# Minibinder design against a stress-response A/B barrel protein

The target is a stress-response A/B barrel domain-containing protein from Agaricomycetes.

Target sequence: MSPITRFVAFKYKPTVTEEEKKAAIQGLLDLYALKSEYVSDVQVGKNNNGEGYSKGFDVAFSVKFRSVEDRDKFNPDADHITYGMSVIPIVEDLMVYDFVNGEY

Starting binder sequence: MKETEKLIKFIEFILEQLEKRLEEYKEDGEELLKSIKKILDIIESYMEEKTDEEELKQLSGIYKKAKGVYEKILKEYKKKQ

Predicted starting complex, target first:
């Protein structure tokens, strides 16, 4: 079974405060720690690219699922649902990619 | 995209994932029941808050779909008890 990489980025609404952004990131980290049986290799950070191709996205993160089954268990997990609900009102846009390394 | 549209898109994805898990299911459905009950509660909360007729129509539609998924999960859970 090939690991799945999930790449996510948020574009915050203009009215979102720095404290709200910090809470969203901490909530993300807490969720992935709670669900470490499914997900690993959590990396998150704010955009520092100056080329101008970031489309206004502010923060990105990546995680790794060991298998399709682990991802499929995580996706409808009640704690993941709760976190997703906390993000919907604060983002103007979001992007989610799932991929297998080396599959083109 | 409006907040309600983002919500509905997220919920539709979760419902698809729950049905996929149900079809591949090898354990009891306790976790699936927990998740679908949370989805139902979320939709009910939004419907209580919203006053726009188009938004309420969209929420009512996804609520009916979510209830259908709940019944499927409950039926399969009872079979395995």
């Amino acid at each position: 079974m090939s690991p799945i990489t999930r790449f996510v980025a948020f574009k915050y609404k203009p009215t979102v405060t720095e404290e709200e952004k910090k809470a969203a990131i901490q909530g993300l980290l807490d969720l992935y720690a709670l669900k470490s049986e499914y997900v690993s290799d959590v990396q998150v950070g704010k955009n520092n690219n100056g080329e101008g191709y970031s489309k206004g996205f502010d923060v990105a993160f990546s995680v790794k699922f060991r298998s399709v089954e682990d991802r499929d268990k995580f996706n409808p997990d009640a704690d993941h649902i709760t976190y997703g609900m906390s993000v919907i009102p604060i983002v103007e846009d979001l992007m989610v990619y799932d991929f297998v390394n080396g599959e083109y | 995209m409006k907040e309600t549209e983002k919500l509905i898109k997220f919920i539709e994805f979760i419902l698809e994932q729950l049905e996929k898990r149900l079809e591949e299911y090898k354990e009891d459905g306790e976790e699936l029941l927990k998740s679908i009950k949370k989805i139902l509660d979320i939709i009910e909360s939004y419907m209580e808050e919203k006053t726009d007729e188009e938004e309420l129509k969209q929420l009512s539609g996804i609520y009916k779909k979510a209830k259908g998924v709940y019944e499927k999960i409950l039926k399969e859970y009872k079979k395995k008890q």

All structures and effects described here are predictions, and none rests on a binding measurement.

Round 1. The binder receives E3V, I14V and K20H in helix 1 and S35A in helix 2. In the starting design, E3 rests on target P89, I14 lies against target P76 and I81, K20 forms a salt bridge with target D72, and S35 hydrogen-bonds to the target backbone at P76 and A78. Predicted affinity is much lower, and the starting design is kept. V14 retains its partners and H20 hydrogen-bonds to D72, but V3 and A35 only graze the target. Losing the serine hydroxyl and the salt bridge may both matter, although their effects are not separated.

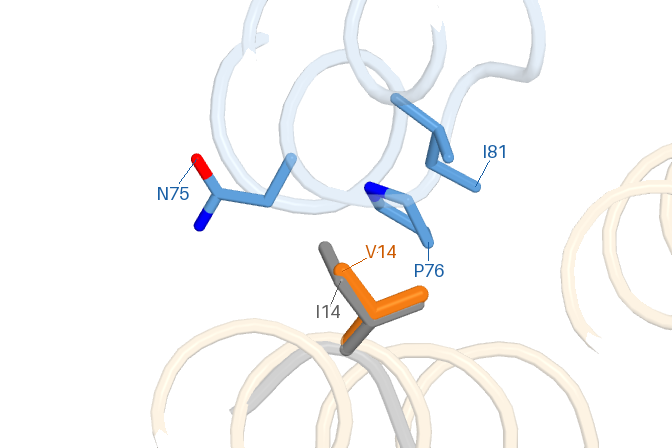
I14V beside target N75, P76 and I81, with the old side chain in gray, the new one in orange and target residues in blue. Dashes in these pictures mark polar contacts in a single prediction; only those that persist from model to model count as bonds in the text.

Round 2. L18M changes a helix 1 leucine that sits against target P76. Predicted affinity is essentially unchanged, so leucine stays. M18 covers the same proline, which binder L32 now also reaches, while binder R21 loses contact with target D72. The proline ring seems equally well served by either of these similarly sized nonpolar side chains.

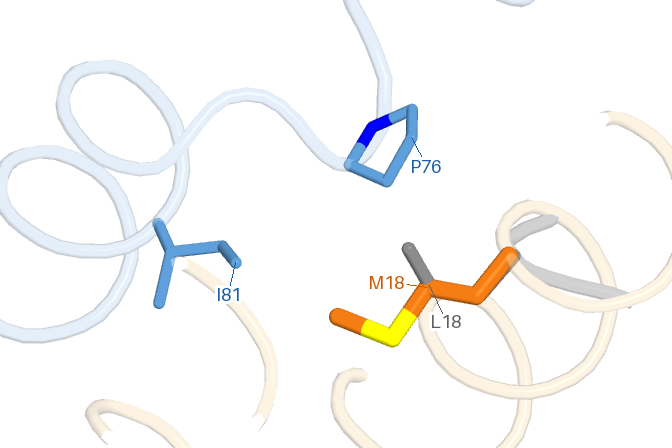
L18M with target P76 and I81.

Round 3. R21Y replaces a helix 1 arginine that lies along target D72 and K73, with its positive charge close to that of K73. The predicted effect is negative, and the change is dropped. Y21 touches K73 but no longer D72. Any relief of charge repulsion is apparently outweighed, perhaps because a rigid ring follows this polar surface less well than a flexible chain.

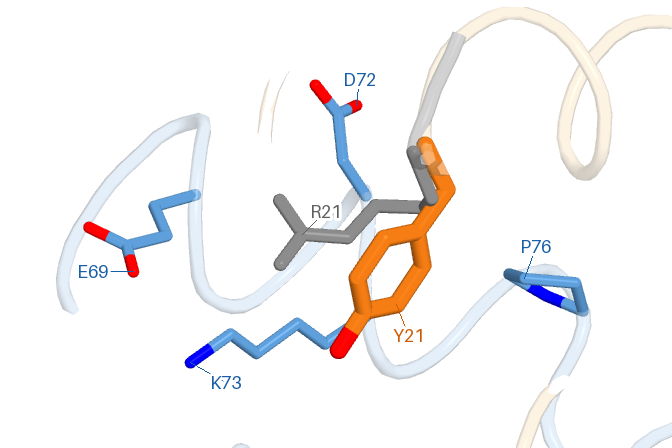
R21Y with target E69, D72, K73 and P76.

Round 4. K6A and K20L in helix 1 come with K34N and Y46A in helix 2. The original residues contact target V91, D72, A78 and M85, respectively. The combination is expected to reduce affinity sharply and is not adopted. A6 only brushes target I88, L20 meets D72 without a salt bridge, and N34 and A46 have no lasting contact. The loss probably reflects thinner contact at several places, including the removal of an aromatic ring from M85.

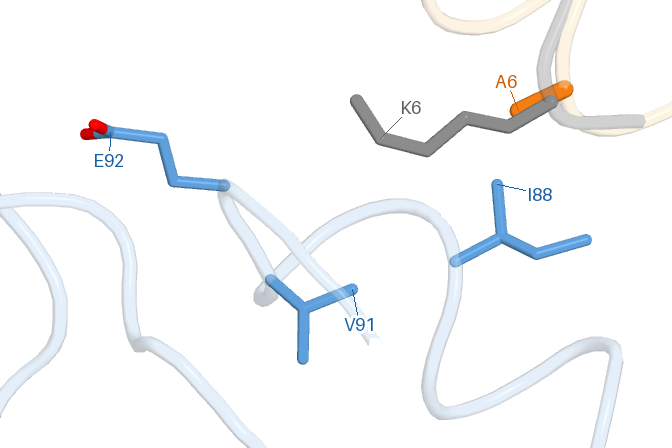
K6A with target I88, V91 and E92.

Round 5. K20R alters the helix 1 lysine that pairs with target D72 and lies near the positive charge of target R71. The predicted effect is neutral, and lysine remains. R20 preserves the salt bridge, and the close approach to R71 disappears. Either basic side chain appears able to satisfy the aspartate.

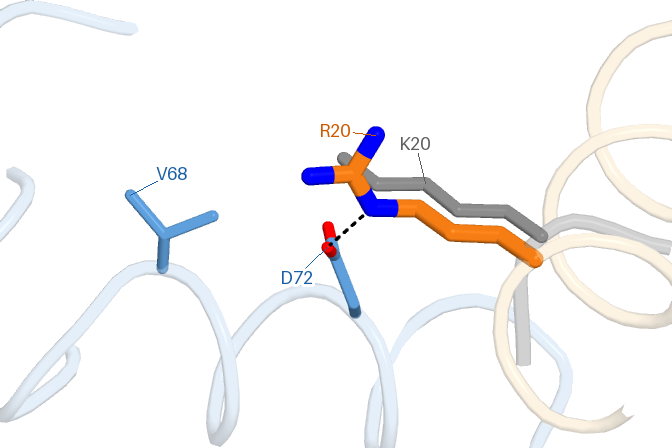
K20R with target V68 and D72.

Round 6. The changes are I14L and E24D in helix 1 and K34L and I39V in helix 2. Binder I14 contacts target P76 and I81, K34 contacts target A78, and I39 also meets I81; E24 has no stable partner on the target. Predicted affinity is far lower, and none is kept. L14 holds the same partners and D24 stays off the target, while L34 and V39 make only faint contact. A new salt bridge from binder E27 to target K73 does not compensate. Looser packing around A78 and I81 is a plausible cause, as is the different branching of leucine at binder position 14.

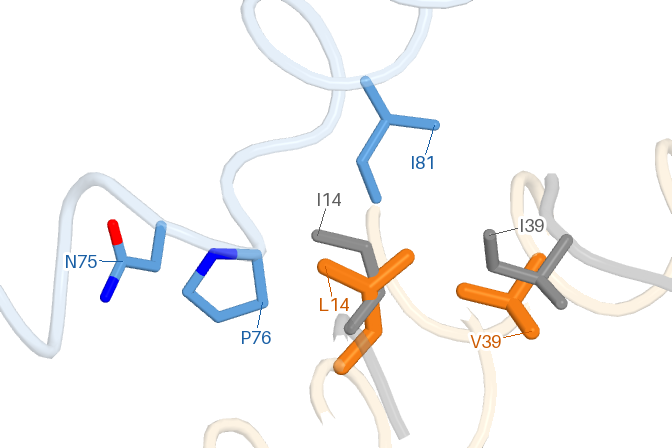
I14L and I39V with target N75, P76 and I81.

Round 7. K34E reverses the charge of a helix 2 residue that leans on target A78. The change is expected to enhance affinity, and this variant becomes the best design so far. E34 leans on A78 just as lysine does, so the contacts do not explain the gain. A longer-range electrostatic effect or a steadier helix is possible.

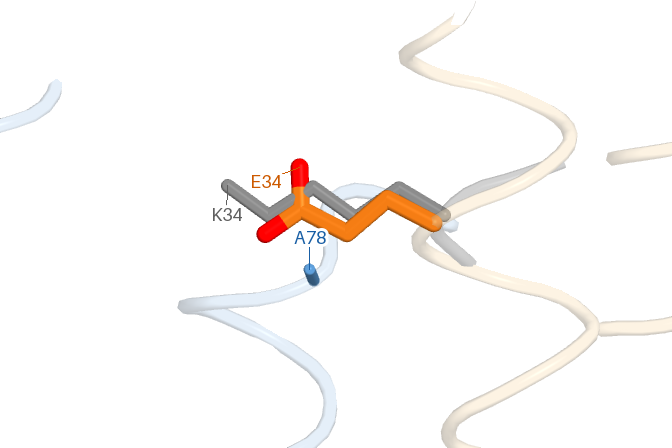
K34E with target A78.

Round 8. The design carrying E34 receives I14V in helix 1, E27D in the following loop, and E31D and I39D in helix 2. Binder I14 sits against target P76 and I81, and I39 against I81, while E27 and E31 skim target K73 and Y38, respectively. The predicted effect is strongly negative, and the set is discarded. No reliable binding arrangement emerges, so new contacts cannot be assigned. I39D is a reasonable suspect, since placing a carboxylate against a nonpolar side chain costs hydration and offers no pairing in return.

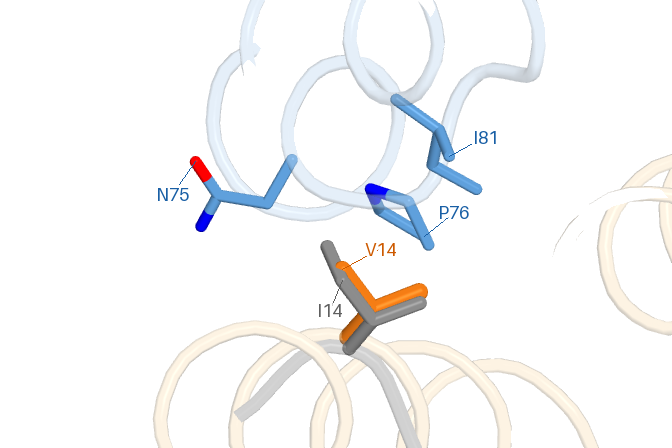
I14V with target N75, P76 and I81, the variant being superimposed on the earlier design's pose.

Round 9. L7M and R21Q in helix 1 are combined with D28P in the loop and I62V in helix 3. In the best design so far, L7 touches target M85, and R21 lies along target D72, K73 and P76, hydrogen-bonding to the K73 backbone. Binder D28 and I62 have no persistent target contact. Predicted affinity is higher, and all four changes are carried forward. M7 spans target M85 and I88, Q21 touches K73 and hydrogen-bonds to the D72 backbone, and binder E3 gains a salt bridge with target K13. Broader nonpolar coverage and less positive charge beside K73 could both help. P28 and V62 remain off the interface but might affect the fold, so no single change can take the credit.

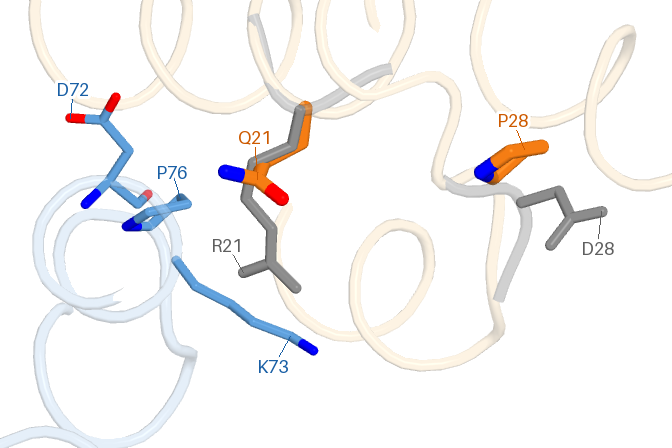
R21Q and D28P with target D72, K73 and P76.

Round 10. K26G removes a binder loop side chain that makes no regular contact with the target. Predicted affinity stays about level, and K26 is retained. Glycine makes no contact either, which suggests that this side chain contributes little to recognition.

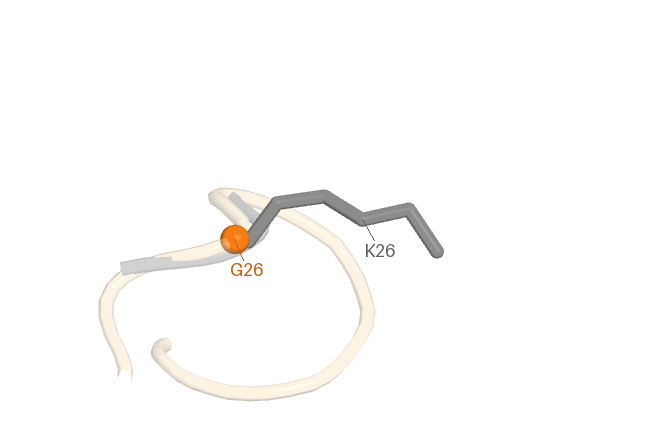
K26G, with no target residue near enough to be drawn.

Round 11. I39V shortens the helix 2 residue that meets target I81. The change is expected to leave affinity much as it is, and isoleucine stays. V39 only just reaches I81, so a slightly smaller nonpolar group seems tolerable. This hints that I39V alone does not account for the loss in round 6, although the surrounding sequence now differs.

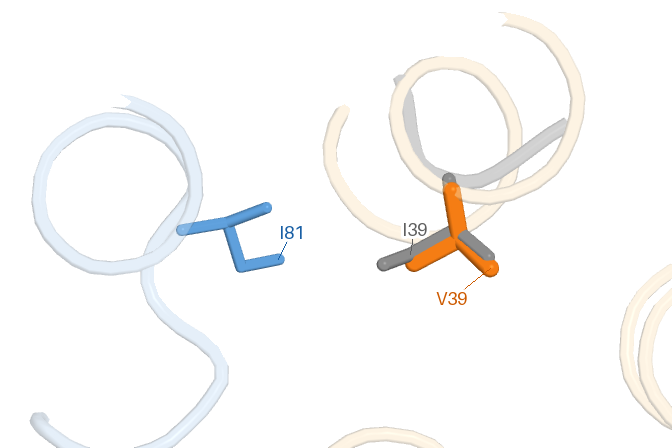
I39V with target I81.

Round 12. F10K and Y25K in helix 1 accompany E34K and I39E in helix 2. Binder F10 covers target I81, G84, M85 and I88, and Y25 rests on target E69 and D72, with a hydrogen bond to the latter. E34 touches target A78, and I39 touches I81. Predicted affinity is much lower, and the variant is set aside. The binder docks differently, with K10 against target M85 and P89, E39 against M85, and K25 and K34 disengaged. Charges at positions 10 and 39 probably suit the nonpolar patch poorly, and the set also undoes the favorable change of round 7.

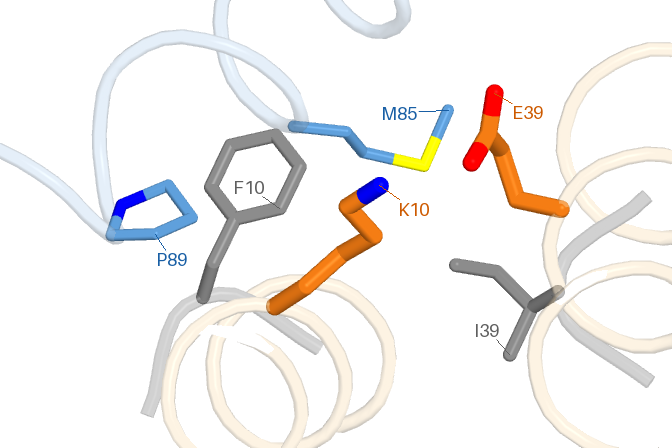
F10K and I39E with target M85 and P89, the old binder being superimposed on the new pose.

Round 13. Helix 1 takes M7F and Q21D, and helix 2 takes E34D and S35A. Beforehand, M7 contacts target M85 and I88, Q21 engages target D72 and K73, E34 touches target A78, and S35 bonds to the target backbone at P76 and A78. Together the changes are expected to reduce affinity greatly, and they are dropped. The modelled complex is too uncertain for contacts to be read. D21 may be repelled by target D72, F7 may be too bulky, and A35, as in round 1, lacks a hydroxyl for hydrogen bonding.

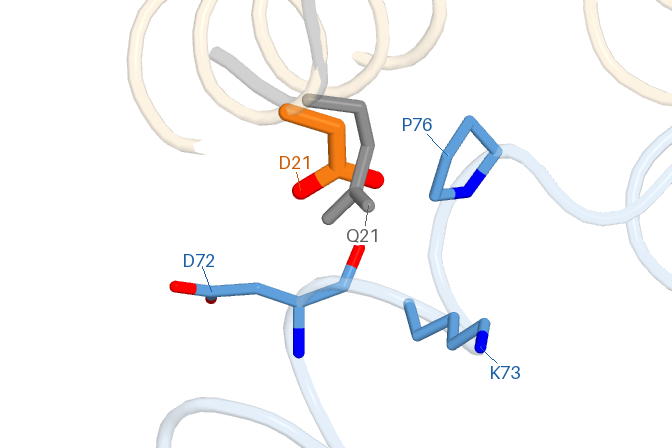
Q21D with target D72, K73 and P76, the variant being overlaid on the earlier design's pose.

Round 14. E3D, M7L and F10L in helix 1 join I42Q in helix 2. Binder E3 pairs with target K13 and touches P89, while M7, F10 and I42 converge on target M85. M7 also reaches target I88, and F10 reaches I81, G84 and I88. The predicted effect is negative, leaving the best design so far in place. D3 keeps the salt bridge and Q42 still meets M85, but L7 loses I88 and L10 loses both I81 and I88. Binder K38 lets go of target A78 and T82, and binder Y46 leaves M85. New contacts from binder D3 and K6 to I88 and from binder I11 to M85 apparently fall short of replacing these, perhaps because leucine cannot cover the same area as a phenyl ring.

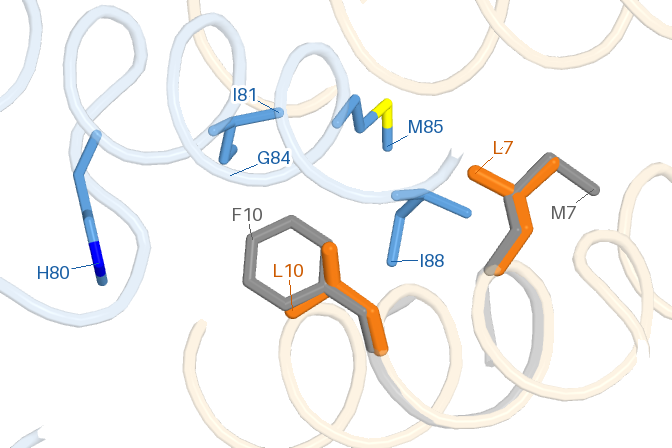
F10L and M7L with target H80, I81, G84, M85 and I88.

Round 15. The changes are K6V, M7L and Q17R in helix 1 and K38Q in helix 2. K6 touches target V91, and M7 touches target M85 and I88. Q17 hydrogen-bonds to target N75 and lies against P76, while K38 crosses target A78 and I81 and hydrogen-bonds to T82. Predicted affinity is far lower, and nothing is carried forward. V6 shifts to target I88 and L94, and L7 and Q38 keep their partners, Q38 adding a bond to the A78 backbone. However, R17 loses the N75 hydrogen bond and sits near target R71, and binder S35 loses its bond to A78. Repulsion and lost hydrogen bonding at position 17 are a likely contribution, though not an isolated one.

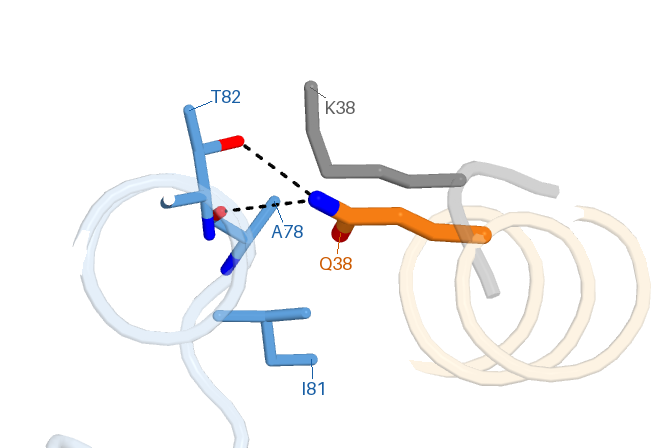
K38Q with target A78, I81 and T82.

Round 16. K38T shortens the helix 2 lysine that contacts target A78 and I81 and hydrogen-bonds to target T82. The predicted effect is negligible, and lysine is kept. T38 retains only the I81 contact, while binder I11 gains contact with target M85. The T82 hydrogen bond therefore seems dispensable, or else the new packing offsets its loss.

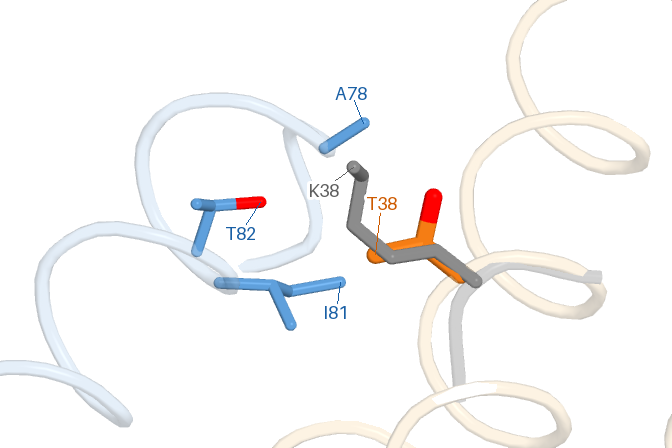
K38T with target A78, I81 and T82.

Round 17. Q17Y in helix 1 comes with E34M, S35H and I39Y in helix 2. Q17 hydrogen-bonds to target N75 and S35 to the target backbone at P76 and A78, while E34 and I39 rest on target A78 and I81, respectively. The set is expected to reduce affinity severely and is rejected. The binder cannot be placed on the target with confidence. Rings at positions 17, 35 and 39 may crowd the stretch from target N75 to I81 and prevent a close approach.

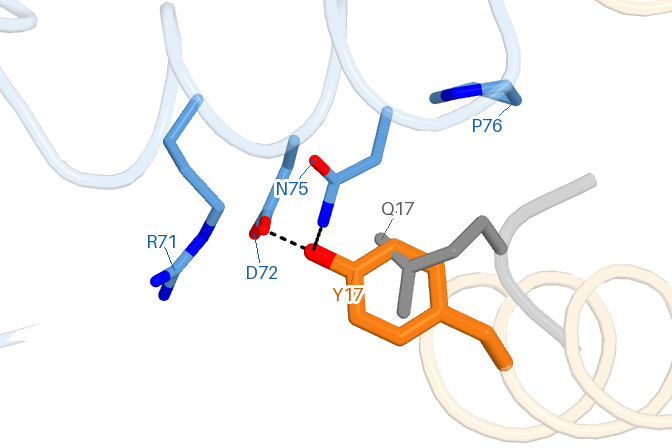
Q17Y with target R71, D72, N75 and P76.

Round 18. T51S changes a binder loop residue that has no sustained contact with the target. Predicted affinity is about the same, and threonine stays. S51 is likewise uninvolved, so the missing methyl group probably matters little.

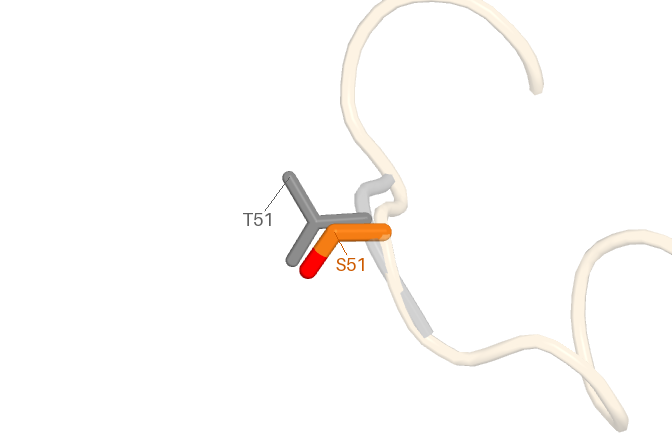
T51S, with no target residue close enough to show.

The best design overall is the one from round 9. It carries L7M, R21Q, D28P, K34E and I62V, has higher predicted affinity than the starting binder, and forms a confidently modelled interface.

Final binder sequence: MKETEKMIKFIEFILEQLEKQLEEYKEPGEELLESIKKILDIIESYMEEKTDEEELKQLSGVYKKAKGVYEKILKEYKKKQ

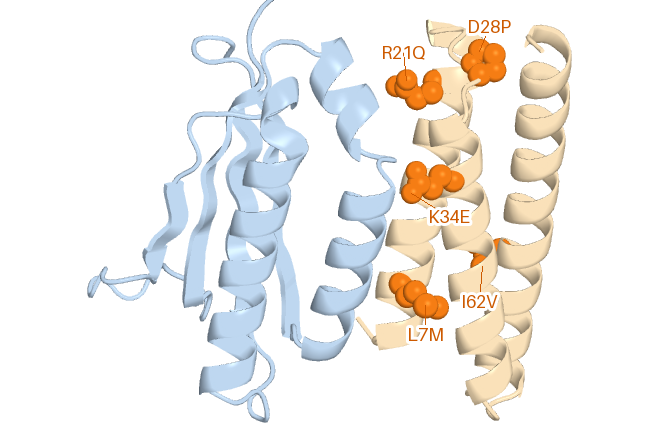
The whole final complex, with the target in pale blue, the binder in pale orange and the side chains that differ from the start as orange spheres.

The predictions favor a binder that lays two helices over the nonpolar surface formed by target P76, I81, M85 and I88. In the preferred design, binder F10 supplies a broad aromatic face, and M7, I14, L18, I39, I42 and Y46 extend the hydrophobic cover. Methionine at position 18 and valine at 39 are each tolerated without a predicted gain.

Around this patch, the predictions favor polar side chains matched to their partners: a small serine at binder position 35 for the target backbone at P76 and A78, glutamine at 17 for target N75, and lysine or arginine at 20 for target D72. Binder Q21 and Y25 also hydrogen-bond to D72, and E3 pairs with target K13. Glutamate in place of lysine at binder position 34 is the only predicted gain traced to a single change. Position 38 accepts threonine, and the changes at loop positions 26 and 51 make little difference.

The predictions disfavor tyrosine at binder position 21. They also disfavor designs with a charge at 10 or 39, a smaller residue at 10, valine or leucine at 14, arginine at 17, alanine at 35, or bulky rings at 17, 35 and 39, although each of these cautions rests on changes made in combination.